# Supplementary Note: Sequential substitutions in a minibinder against a DUF2508 domain-containing protein

The target is a DUF2508 domain-containing protein from Bacillota; the sequence shown may be one domain of it.

Target sequence: MENALSTYIGKLTGRFSGIKNSIKSEDTGRESQEMLECVQKAMTEWCEAEKFFENVSEPELVDYAIFRIEACKKRYMYLLKKAKDMGIKVDL

Starting binder, 80 residues: MAFDDDDDDDDDDLLDMLETMAAARSARDDVFRDRLAEARDLARAGDPAGERLYEAVVRDYRRQFRRSRRAMRRLLRRAQ

Here is the predicted structure of the unmutated complex.
């Protein structure tokens, strides 16, 4: 089977690219596009931190891997909240 | 589509749904961290159950990754 994390990242990347085309171009569209790209990057970094944890075998690196996952998750959640505070909406 | 669900009363944007999924994941991560700490305590005490608990926690974590991937894939299909 395909690598689940690679498939996950690929789907999100395609979705965010479509969102860029839907944003109003006149107002703060550029800022909104940049914010969504930051959200996508943070999501990717979180997934990479999980992949790192899966490959860690040294006990001291396990602690680092867990801290890295937490940091990436908190940044991702912060950027999601910031995007919502900016009024960005993506209909389901 | 053969029929529509009445899920329209849950008409949220993608960012709201992503936030909800991240919060649920954060709660599960807290549980995993607690179990890893337990495994370390057992290993420090020389208890062979520490290694067994570590292996069980890693196995459960991988299962949660698969579960999260399925939920995200379902959400992305709705957004297309």
């Amino acid at each position: 089977m395909e690598n689940a994390l690679s498939t996950y990242i690929g789907k999100l990347t395609g979705r965010f690219s479509g969102i860029k085309n839907s944003i109003k171009s006149e107002d703060t569209g550029r800022e909104s596009q940049e914010m969504l790209e930051c959200v996508q990057k943070a999501m990717t970094e979180w997934c990479e931190a999980e992949k790192f944890f899966e490959n860690v075998s040294e006990p001291e690196l396990v602690d680092y891997a867990i801290f890295r996952i937490e940091a990436c998750k908190k940044r991702y959640m912060y950027l999601l909240k910031k995007a919502k505070d900016m009024g960005i909406k993506v209909d389901l | 589509m053969a029929f529509d669900d009445d899920d329209d009363d849950d008409d949220d944007d993608l960012l709201d749904m992503l936030e909800t999924m991240a919060a649920a994941r954060s709660a599960r991560d807290d549980v995993f961290r607690d179990r890893l700490a337990e495994a370390r305590d057992l290993a420090r005490a020389g208890d062979p159950a520490g290694e067994r608990l570590y292996e069980a926690v890693v196995r459960d974590y991988r299962r949660q990754f698969r579960r999260s991937r399925r939920a995200m894939r379902r959400l992305l299909r709705r957004a297309q």

Everything reported here is computed: a model's prediction, not a laboratory measurement, supplies both the structures and each verdict of better or worse, and whether any of these designs really binds is unknown.

Round 1. Four substitutions are made together in the starting sequence, which serves as the first working design: leucine in place of Glu19, phenylalanine in place of Ala22 and lysine in place of Arg40, all on binder helix 2, and phenylalanine in place of Met72 on helix 3. Glu19 packs against target Lys84 and forms a salt bridge with it, Ala22 lies against target Tyr76 and Met77, and Arg40 pairs with target Asp63; Met72 has no lasting contact. Binding to the target is what is examined for this variant, and the predicted result is a large loss relative to the working design, which stays unchanged. The model gives no dependable placement for the variant, so no new contacts can be read. Losing the negative charge opposite Lys84 may contribute, but the four changes are not separated.

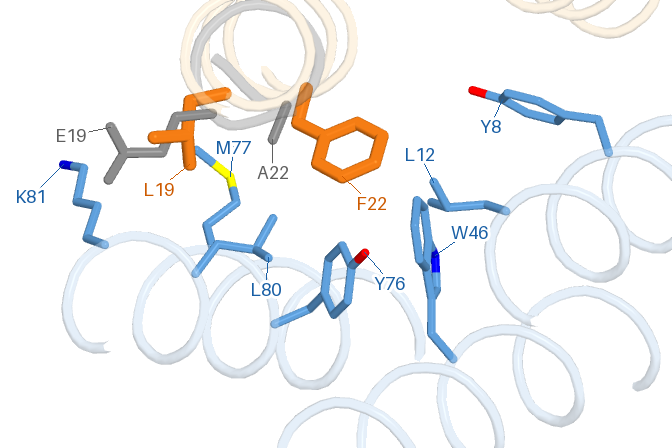
Close-up of phenylalanine in place of Ala22 and leucine in place of Glu19, with the old side chains gray, the new ones orange and target residues, including Trp46, Tyr76, Met77 and Leu80, blue. Throughout, dashed lines are the polar contacts of just the one model drawn; a bond that most other predictions lack is treated as absent in the text.

Round 2. The next variant carries isoleucine in place of Ala22 on helix 2, with histidine in place of Phe65, methionine in place of Arg69 and asparagine in place of Ala79 on helix 3. Ala22 again covers target Tyr76 and Met77, Phe65 rests on target Glu50, Arg69 has no stable partner, and Ala79 only grazes target Arg15 and Leu92. Against the target, the variant is predicted to perform far worse than the working design, and it is set aside. Its placement is again too uncertain to interpret, so the contacts cannot show which substitution is responsible.

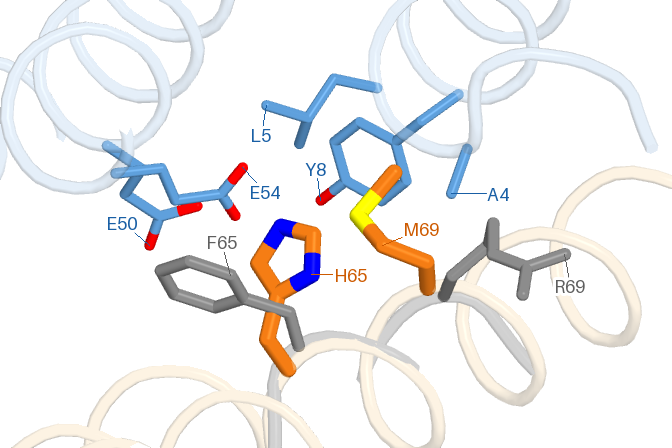
Close-up of histidine in place of Phe65 and methionine in place of Arg69, the variant laid onto the earlier design's pose, with target residues Ala4, Leu5, Tyr8, Glu50 and Glu54.

Round 3. Two helix 2 positions change: methionine in place of Ala23 and lysine in place of Arg40. Ala23 makes only slight contact with target Met77, while Arg40 holds a salt bridge with target Asp63. With this variant set against the working design, predicted binding shows an advantage to the variant, which becomes the new working design. Lys40 keeps the bridge to Asp63, as expected of another positively charged side chain, and Met23 still does little more than touch Met77. Elsewhere, binder Arg62 now packs against target Glu54. These small differences do not fully explain the gain, and the two substitutions are not tested apart.

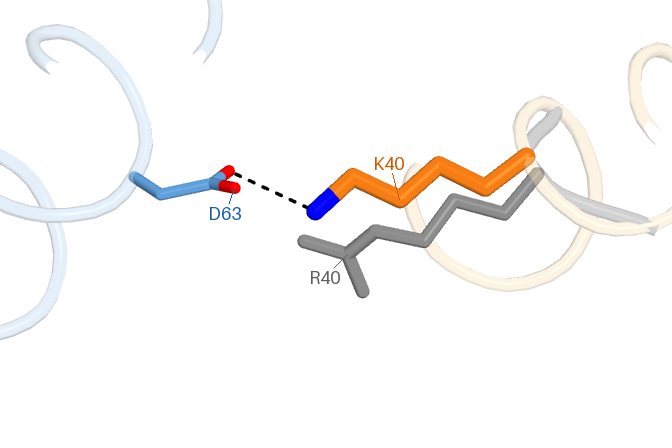
Close-up of lysine in place of Arg40, the old binder laid onto the new pose, with target residue Asp63.

Round 4. A single substitution is made near the binder's C-terminal end: arginine in place of Gln80, in a loop. Gln80 lightly touches target Tyr8, Lys11 and Arg15. The interaction between the target and the arginine variant suffers, by prediction, and the working design is kept. Arg80 retains only a slight contact with target Arg15. A likely reason is charge: the new side chain is positive, as are Lys11 and Arg15, whereas glutamine is neutral.

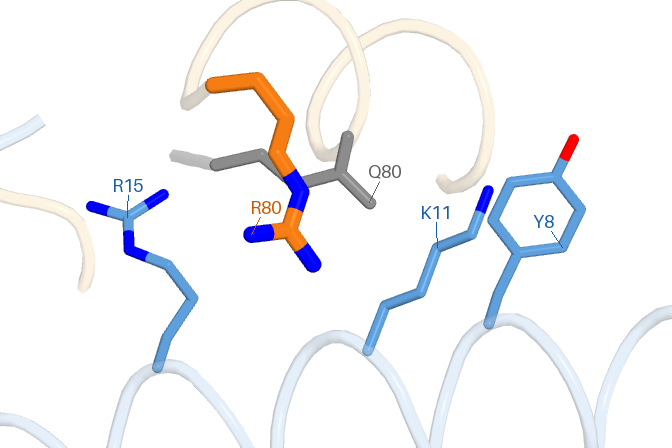
Close-up of arginine in place of Gln80, with target residues Tyr8, Lys11 and Arg15.

Round 5. Tryptophan in place of Leu15 enlarges a hydrophobic side chain on helix 2. Leu15 packs against target Leu36, Lys84 and Ile88. In short, the tryptophan variant is predicted to bind the target far worse, and it is not carried forward. Trp15 itself touches more of the target, reaching Phe16, Leu36, Val39, Leu80, Ala83, Lys84, Ile88 and Val90, with a hydrogen bond to the backbone of Ile88. Yet the whole pose shifts, and binder Asp12 and Asp13 lose their contacts with target Leu92, Lys89 and Val90. Tryptophan is probably too large here, its own contacts coming at the expense of its neighbors'.

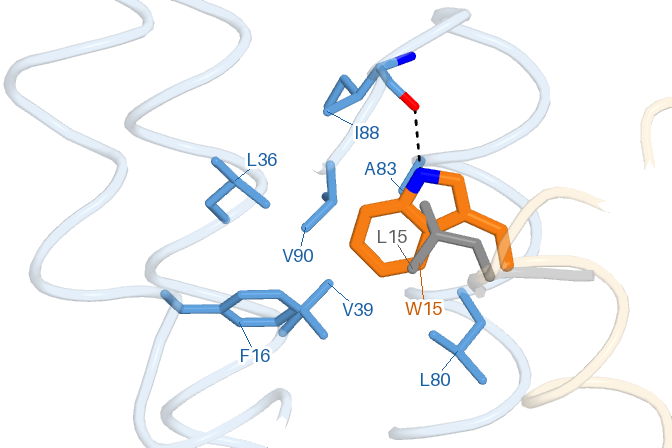
Close-up of tryptophan in place of Leu15, with target residues Phe16, Leu36, Val39, Leu80, Ala83, Ile88 and Val90.

Round 6. Methionine in place of Leu75 exchanges one hydrophobic residue for another on helix 3. Leu75 packs against target Leu92. The methionine variant's predicted affinity probably sinks below that of the working design, which remains in place. Met75 has no lasting contact with the target, and binder Phe32 also leaves target Ile66, although Leu15 gains Ala83 and Leu18 gains Ile9. Since both side chains are hydrophobic, the difference more likely lies in shape than in polarity.

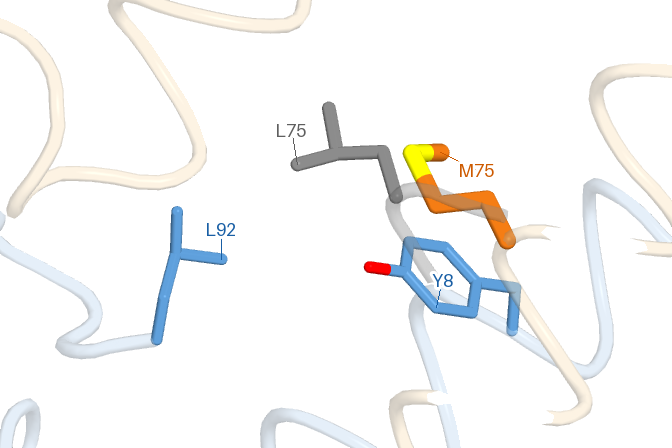
Close-up of methionine in place of Leu75, with target residues Tyr8 and Leu92.

Round 7. Four substitutions are combined: tryptophan in place of Asp16 and asparagine in place of Glu19 on helix 2, and lysine in place of Leu75 and glutamine in place of Arg77 on helix 3. Asp16 and Glu19 both form salt bridges with target Lys84, Leu75 packs against target Leu92, and Arg77 brushes target Tyr8. Binding to the target is what is examined for this variant, and the predicted result is a large loss relative to the working design, which is retained. Trp16, Lys75 and Gln77 have no stable partner, and Asn19 merely grazes Leu80. Both acidic partners of Lys84 are gone, a plausible part of the loss, though the charged residue now at position 75 may matter as well.

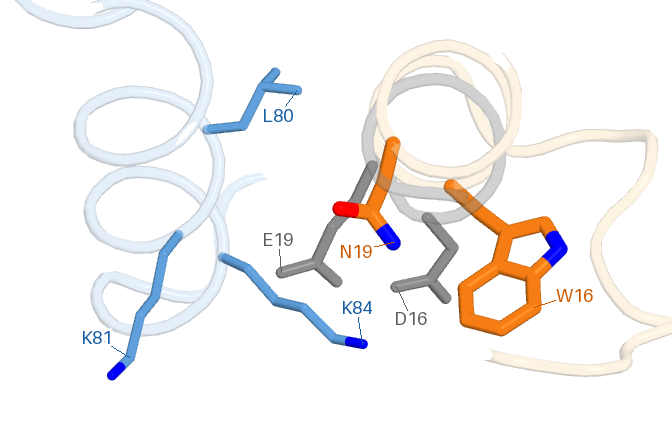
Close-up of asparagine in place of Glu19 and tryptophan in place of Asp16, with target residues Leu80, Lys81 and Lys84.

Round 8. This variant has histidine in place of Arg33 on helix 2, and tryptophan in place of Arg62, tryptophan in place of Arg69 and aspartate in place of Ala79 on helix 3. Arg33 bridges target Glu70 and Arg69 bridges target Glu54. The Arg62 side chain hydrogen-bonds to the backbone of target Phe53 and Val56 and packs on Phe53 and Glu54, while the backbone of Ala79 hydrogen-bonds to target Arg15. Against the target, the variant is predicted to perform far worse than the working design, and it is dropped. His33 still reaches Glu70 and Trp62 still covers Phe53 and Glu54, but Trp69 turns up against Ala4 and Asp79 touches nothing steadily. Fewer positive charges facing the target's glutamates may be one cause, with no single substitution isolated.

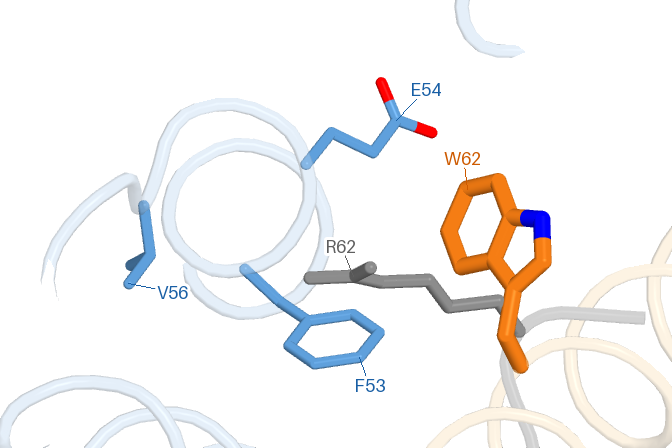
Close-up of tryptophan in place of Arg62, with target residues Phe53, Glu54 and Val56.

Round 9. Alanine in place of Phe65 removes a large aromatic side chain from helix 3. Phe65 packs against target Glu50, Phe53, Glu54 and Ile69. With the alanine variant set against the working design, predicted binding shows an advantage to the variant, and alanine is carried forward. Ala65 retains only a faint contact with Glu50. Around it, binder Arg33 gains Ile66 and Tyr54 gains Pro59, while Leu18 leaves Met43 and Phe32 leaves Ile66. The contacts alone do not account for the gain; one possibility is that a bulky nonpolar ring is poorly suited to a spot bordered by two glutamates.

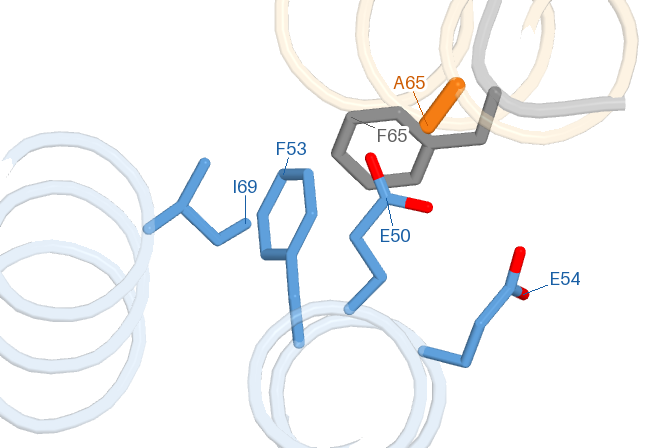
Close-up of alanine in place of Phe65, with target residues Glu50, Phe53, Glu54 and Ile69.

Round 10. Arginine in place of Asp29 reverses a charge on helix 2. Asp29 forms a salt bridge with target Lys73, though it also lies close to the like-charged Glu70. The interaction between the target and the arginine variant suffers badly in the prediction, and the working design keeps its aspartate. Arg29 packs against Glu70 but no longer has a bridge to Lys73, and on helix 3 binder Arg66 loses its bridge to Glu54 and Met72 its contact with Leu5. The likeliest reason is that a positive side chain replaces the negative partner of Lys73.

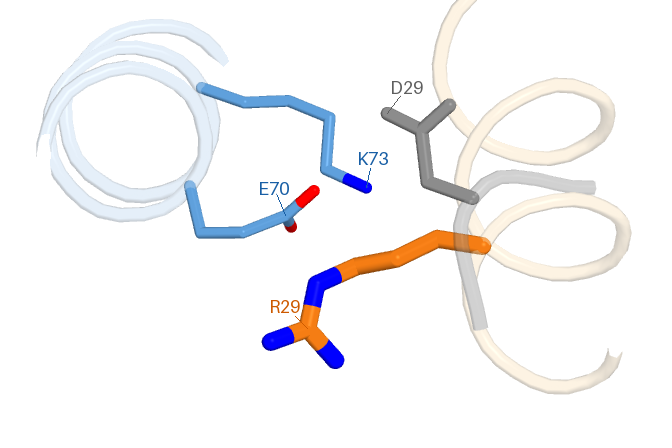
Close-up of arginine in place of Asp29, with target residues Glu70 and Lys73.

Round 11. Tryptophan in place of Tyr61 trades one aromatic residue for a larger one on helix 3. Tyr61 packs against target Phe53 and Ile66. In short, the tryptophan variant is predicted to bind the target about as well as the working design, so tyrosine stays for now. Trp61 covers the same two residues. Binder Leu18 regains Met43, while Tyr54, Arg66 and Leu76 lose contacts with Pro59, Glu54 and Leu12. Either aromatic side chain apparently suits this hydrophobic pair.

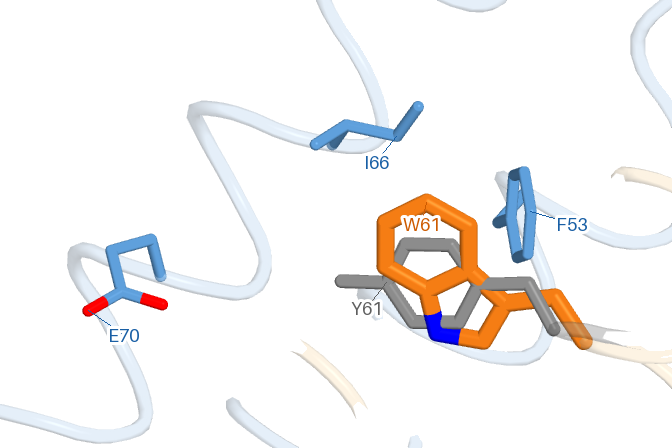
Close-up of tryptophan in place of Tyr61, with target residues Phe53, Ile66 and Glu70.

Round 12. Two helix 2 acids change together: tryptophan in place of Asp16 and aspartate in place of Glu19. Both original residues form salt bridges with target Lys84, and Glu19 packs against it too. The variant's predicted affinity probably stays level with that of the working design, which is not replaced. Trp16 only skims Lys84, but Asp19 preserves both the packing and the bridge, and binder Ser26 now lies against Lys73 and Met77. One negatively charged partner for Lys84 may therefore be enough.

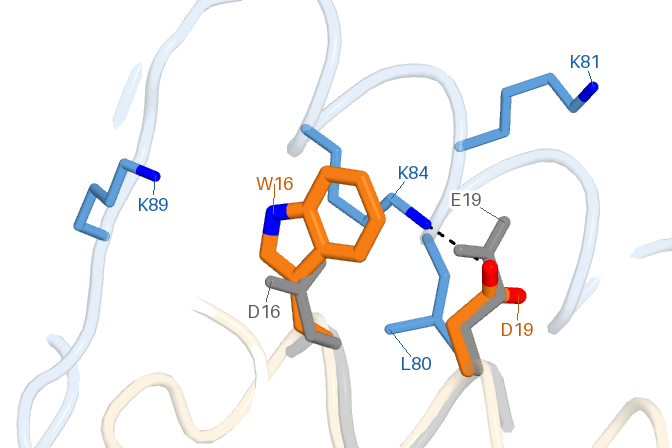
Close-up of aspartate in place of Glu19 and tryptophan in place of Asp16, with target residues Leu80, Lys81, Lys84 and Lys89.

Round 13. Four substitutions enter at once: aspartate in place of Ser26 on helix 2, and tryptophan in place of Tyr61, glutamine in place of Met72 and alanine in place of Arg73 on helix 3. Ser26 has only slight contact with target Lys73 and Met77, Tyr61 packs on Phe53 and Ile66, Met72 on Leu5, Met43 and Trp46, and Arg73 on Tyr8. Binding to the target is what is examined for this variant, and the predicted result is a gain over the working design, whose place it takes. Asp26 packs against Lys73 and Met77 and forms a salt bridge with Lys73; Trp61 keeps its partners, Gln72 retains Met43, and Ala73 has no steady contact. The new opposite-charge pair at Lys73 is an attractive explanation, but the group is never divided. Tryptophan at 61 made no difference alone in Round 11.

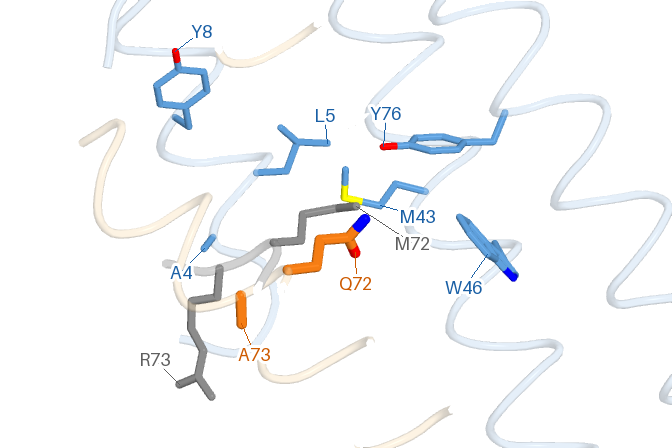
Close-up of glutamine in place of Met72 and alanine in place of Arg73, with target residues Ala4, Leu5, Tyr8, Met43, Trp46 and Tyr76.

Round 14. Valine in place of Leu15 and valine in place of Asp16 on helix 2 are joined by tyrosine in place of Arg62 and tyrosine in place of Arg69 on helix 3. Leu15 packs on target Leu36, Leu80, Lys84 and Ile88, and Asp16 bridges Lys84. Arg62 hydrogen-bonds through its side chain to the backbone of Phe53 and Val56, and Arg69 bridges both Glu50 and Glu54. Against the target, the variant is predicted to perform far worse than the working design, and it is discarded. The model does not settle on a reliable arrangement, so new contacts are unknown. Removing the positive charge that faces two glutamates could weigh heavily, but the data do not isolate it.

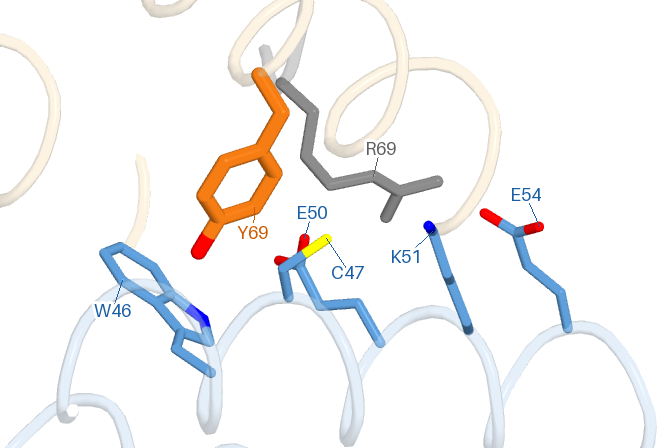
Close-up of tyrosine in place of Arg69, the variant laid onto the earlier design's pose, with target residues Trp46, Cys47, Glu50, Lys51 and Glu54.

Round 15. Tyrosine in place of Leu18 tests a larger, partly polar side chain on helix 2. Leu18 packs against target Met43 and Leu80. With the tyrosine variant set against the working design, predicted binding shows a large advantage to the working design, and leucine remains. Tyr18 still packs on Met43 and Leu80, but binder Leu75 loses target Leu92. The added size or the hydroxyl group is probably unwelcome between these hydrophobic residues.

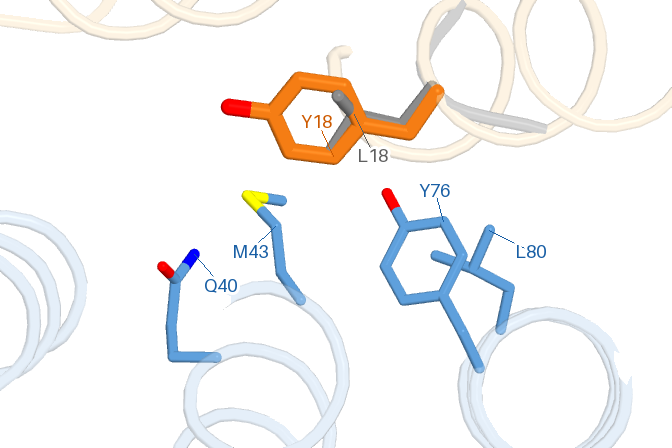
Close-up of tyrosine in place of Leu18, with target residues Gln40, Met43, Tyr76 and Leu80.

Round 16. Tyrosine in place of Ala22 on helix 2 is paired with asparagine in place of Arg62 on helix 3. Ala22 packs against target Trp46, Tyr76 and Met77; Arg62 packs on Phe53 and Glu54 and hydrogen-bonds to the backbone of Phe53 and Val56. The interaction between the target and this variant is essentially unaffected, by prediction, and the working design stands. Tyr22 keeps its three neighbors and adds Lys73. Asn62 keeps its packing but not its hydrogen bonds. Elsewhere, Arg66 gains a bridge to Glu54, while Leu15 leaves Leu36. Gains and losses may offset one another.

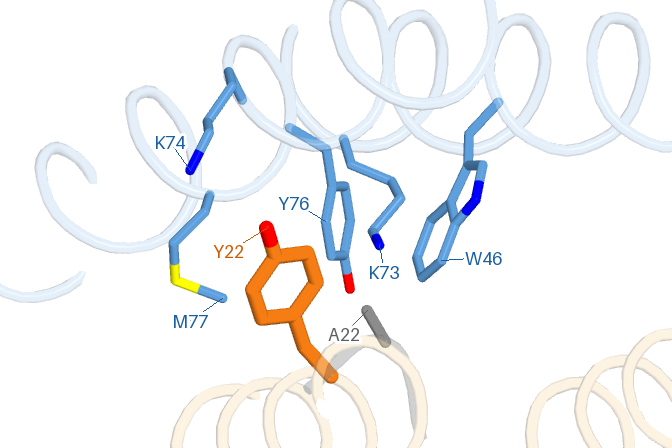
Close-up of tyrosine in place of Ala22, with target residues Trp46, Lys73, Lys74, Tyr76 and Met77.

Round 17. Tryptophan in place of Met17 puts a larger hydrophobic side chain on helix 2. Met17 packs against target Leu92. In short, the tryptophan variant is predicted to bind the target about as well as the working design, and methionine is kept. Trp17 packs against Leu92 just as methionine does, which suggests that hydrophobic character matters more than exact size at this position.

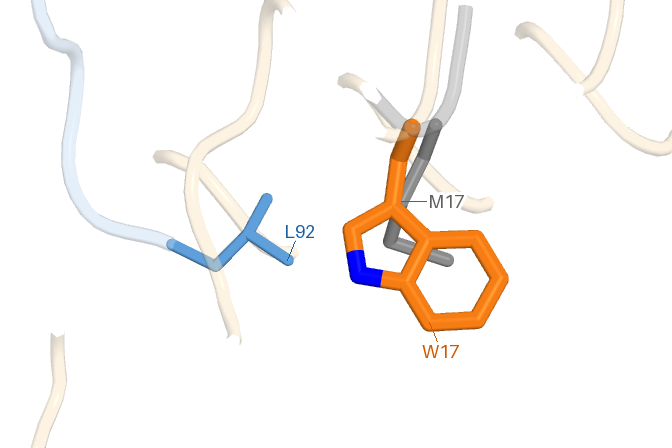
Close-up of tryptophan in place of Met17, with target residue Leu92.

Round 18. Threonine in place of Asp16 on helix 2 is combined with arginine in place of Gln80 in the C-terminal loop. Asp16 bridges target Lys84, and Gln80 lightly touches Tyr8. The variant's predicted affinity probably stays level with that of the working design, which is left as it is. Thr16 replaces the salt bridge with a hydrogen bond to Lys84, Arg80 has no steady contact, and binder Glu19 no longer packs on Lys84. A polar side chain at 16 may partly stand in for the charged one.

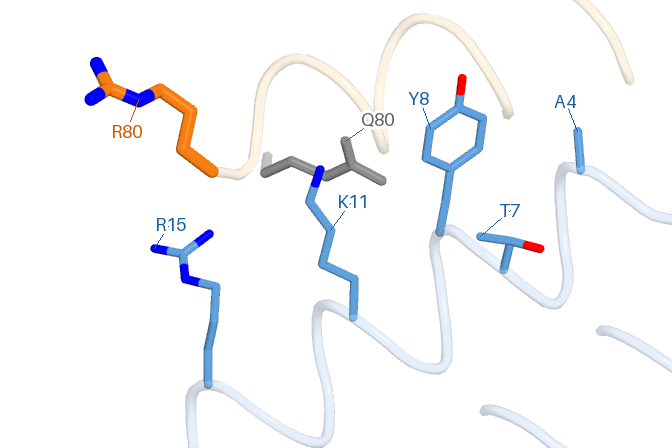
Close-up of arginine in place of Gln80, with target residues Ala4, Thr7, Tyr8, Lys11 and Arg15.

Round 19. Lysine in place of Arg62 and glutamine in place of Arg78 both fall on helix 3. Arg62 packs on target Phe53 and Glu54 and hydrogen-bonds to the backbone of Phe53 and Val56, while Arg78 barely reaches Leu92. Binding to the target is what is examined for this variant, and the predicted result is parity with the working design, which is not changed. Lys62 keeps the packing and the hydrogen bond to the backbone of Val56, and Gln78 has no lasting contact. Lysine, also long and positively charged, seems an adequate substitute at 62.

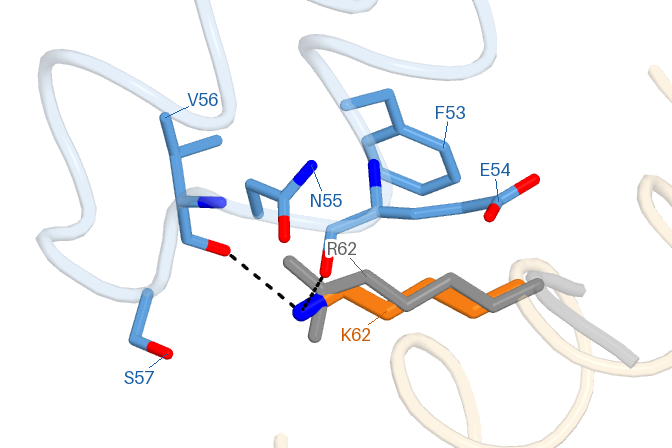
Close-up of lysine in place of Arg62, with target residues Phe53, Glu54, Asn55, Val56 and Ser57.

The best design overall is the one adopted in Round 13. It is predicted to be far better than the starting sequence, from which it differs by Met23, Asp26, Lys40, Trp61, Ala65, Gln72 and Ala73.

Final binder: MAFDDDDDDDDDDLLDMLETMAMARDARDDVFRDRLAEAKDLARAGDPAGERLYEAVVRDWRRQARRSRRAQARLLRRAQ

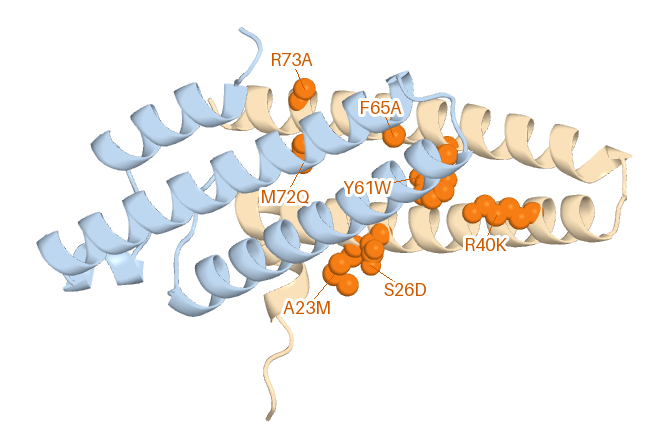
The whole final complex, with the target pale blue, the binder pale orange and the side chains that differ from the start shown as orange spheres.

What this target wants from a binder, as far as the predictions show, is a hydrophobic core framed by matched charges. In the core, they favor leucine at binder positions 15, 18 and 75, facing target Leu36, Leu80 and Ile88, then Met43 and Leu80, then Leu92. Tryptophan at 15, tyrosine at 18 and methionine at 75 each lose when tried alone. Position 17 accepts methionine or tryptophan against Leu92, and position 61 accepts tyrosine or tryptophan against Phe53 and Ile66.

Around the core, acids suit the target's lysines. Asp29 opposite Lys73 is the clearest case, since arginine alone there is predicted to cost a great deal; Asp26 adds a second bridge to Lys73 but arrives within a group. At Lys84, an acid at position 19 is favored, either glutamate or aspartate, whereas position 16 appears more forgiving. Arginines suit the glutamates: Arg69 faces Glu50 and Glu54, and Arg33 faces Glu70. Their replacements all appear in losing groups, so their individual weight is uncertain. Position 62 is more tolerant, and lysine serves there. Lysine at 40 keeps the bridge to Asp63.

The predictions also favor a small residue at position 65, where alanine alone improves on phenylalanine. At 22, alanine works and tyrosine is tolerated alongside asparagine at 62. The things to avoid are oversized or polar side chains in the leucine core, a positive charge facing Lys73, and the loss of every acid near Lys84. Arginine at 80 deserves caution: it loses alone in an earlier design, yet is neutral beside threonine at 16 in the later one.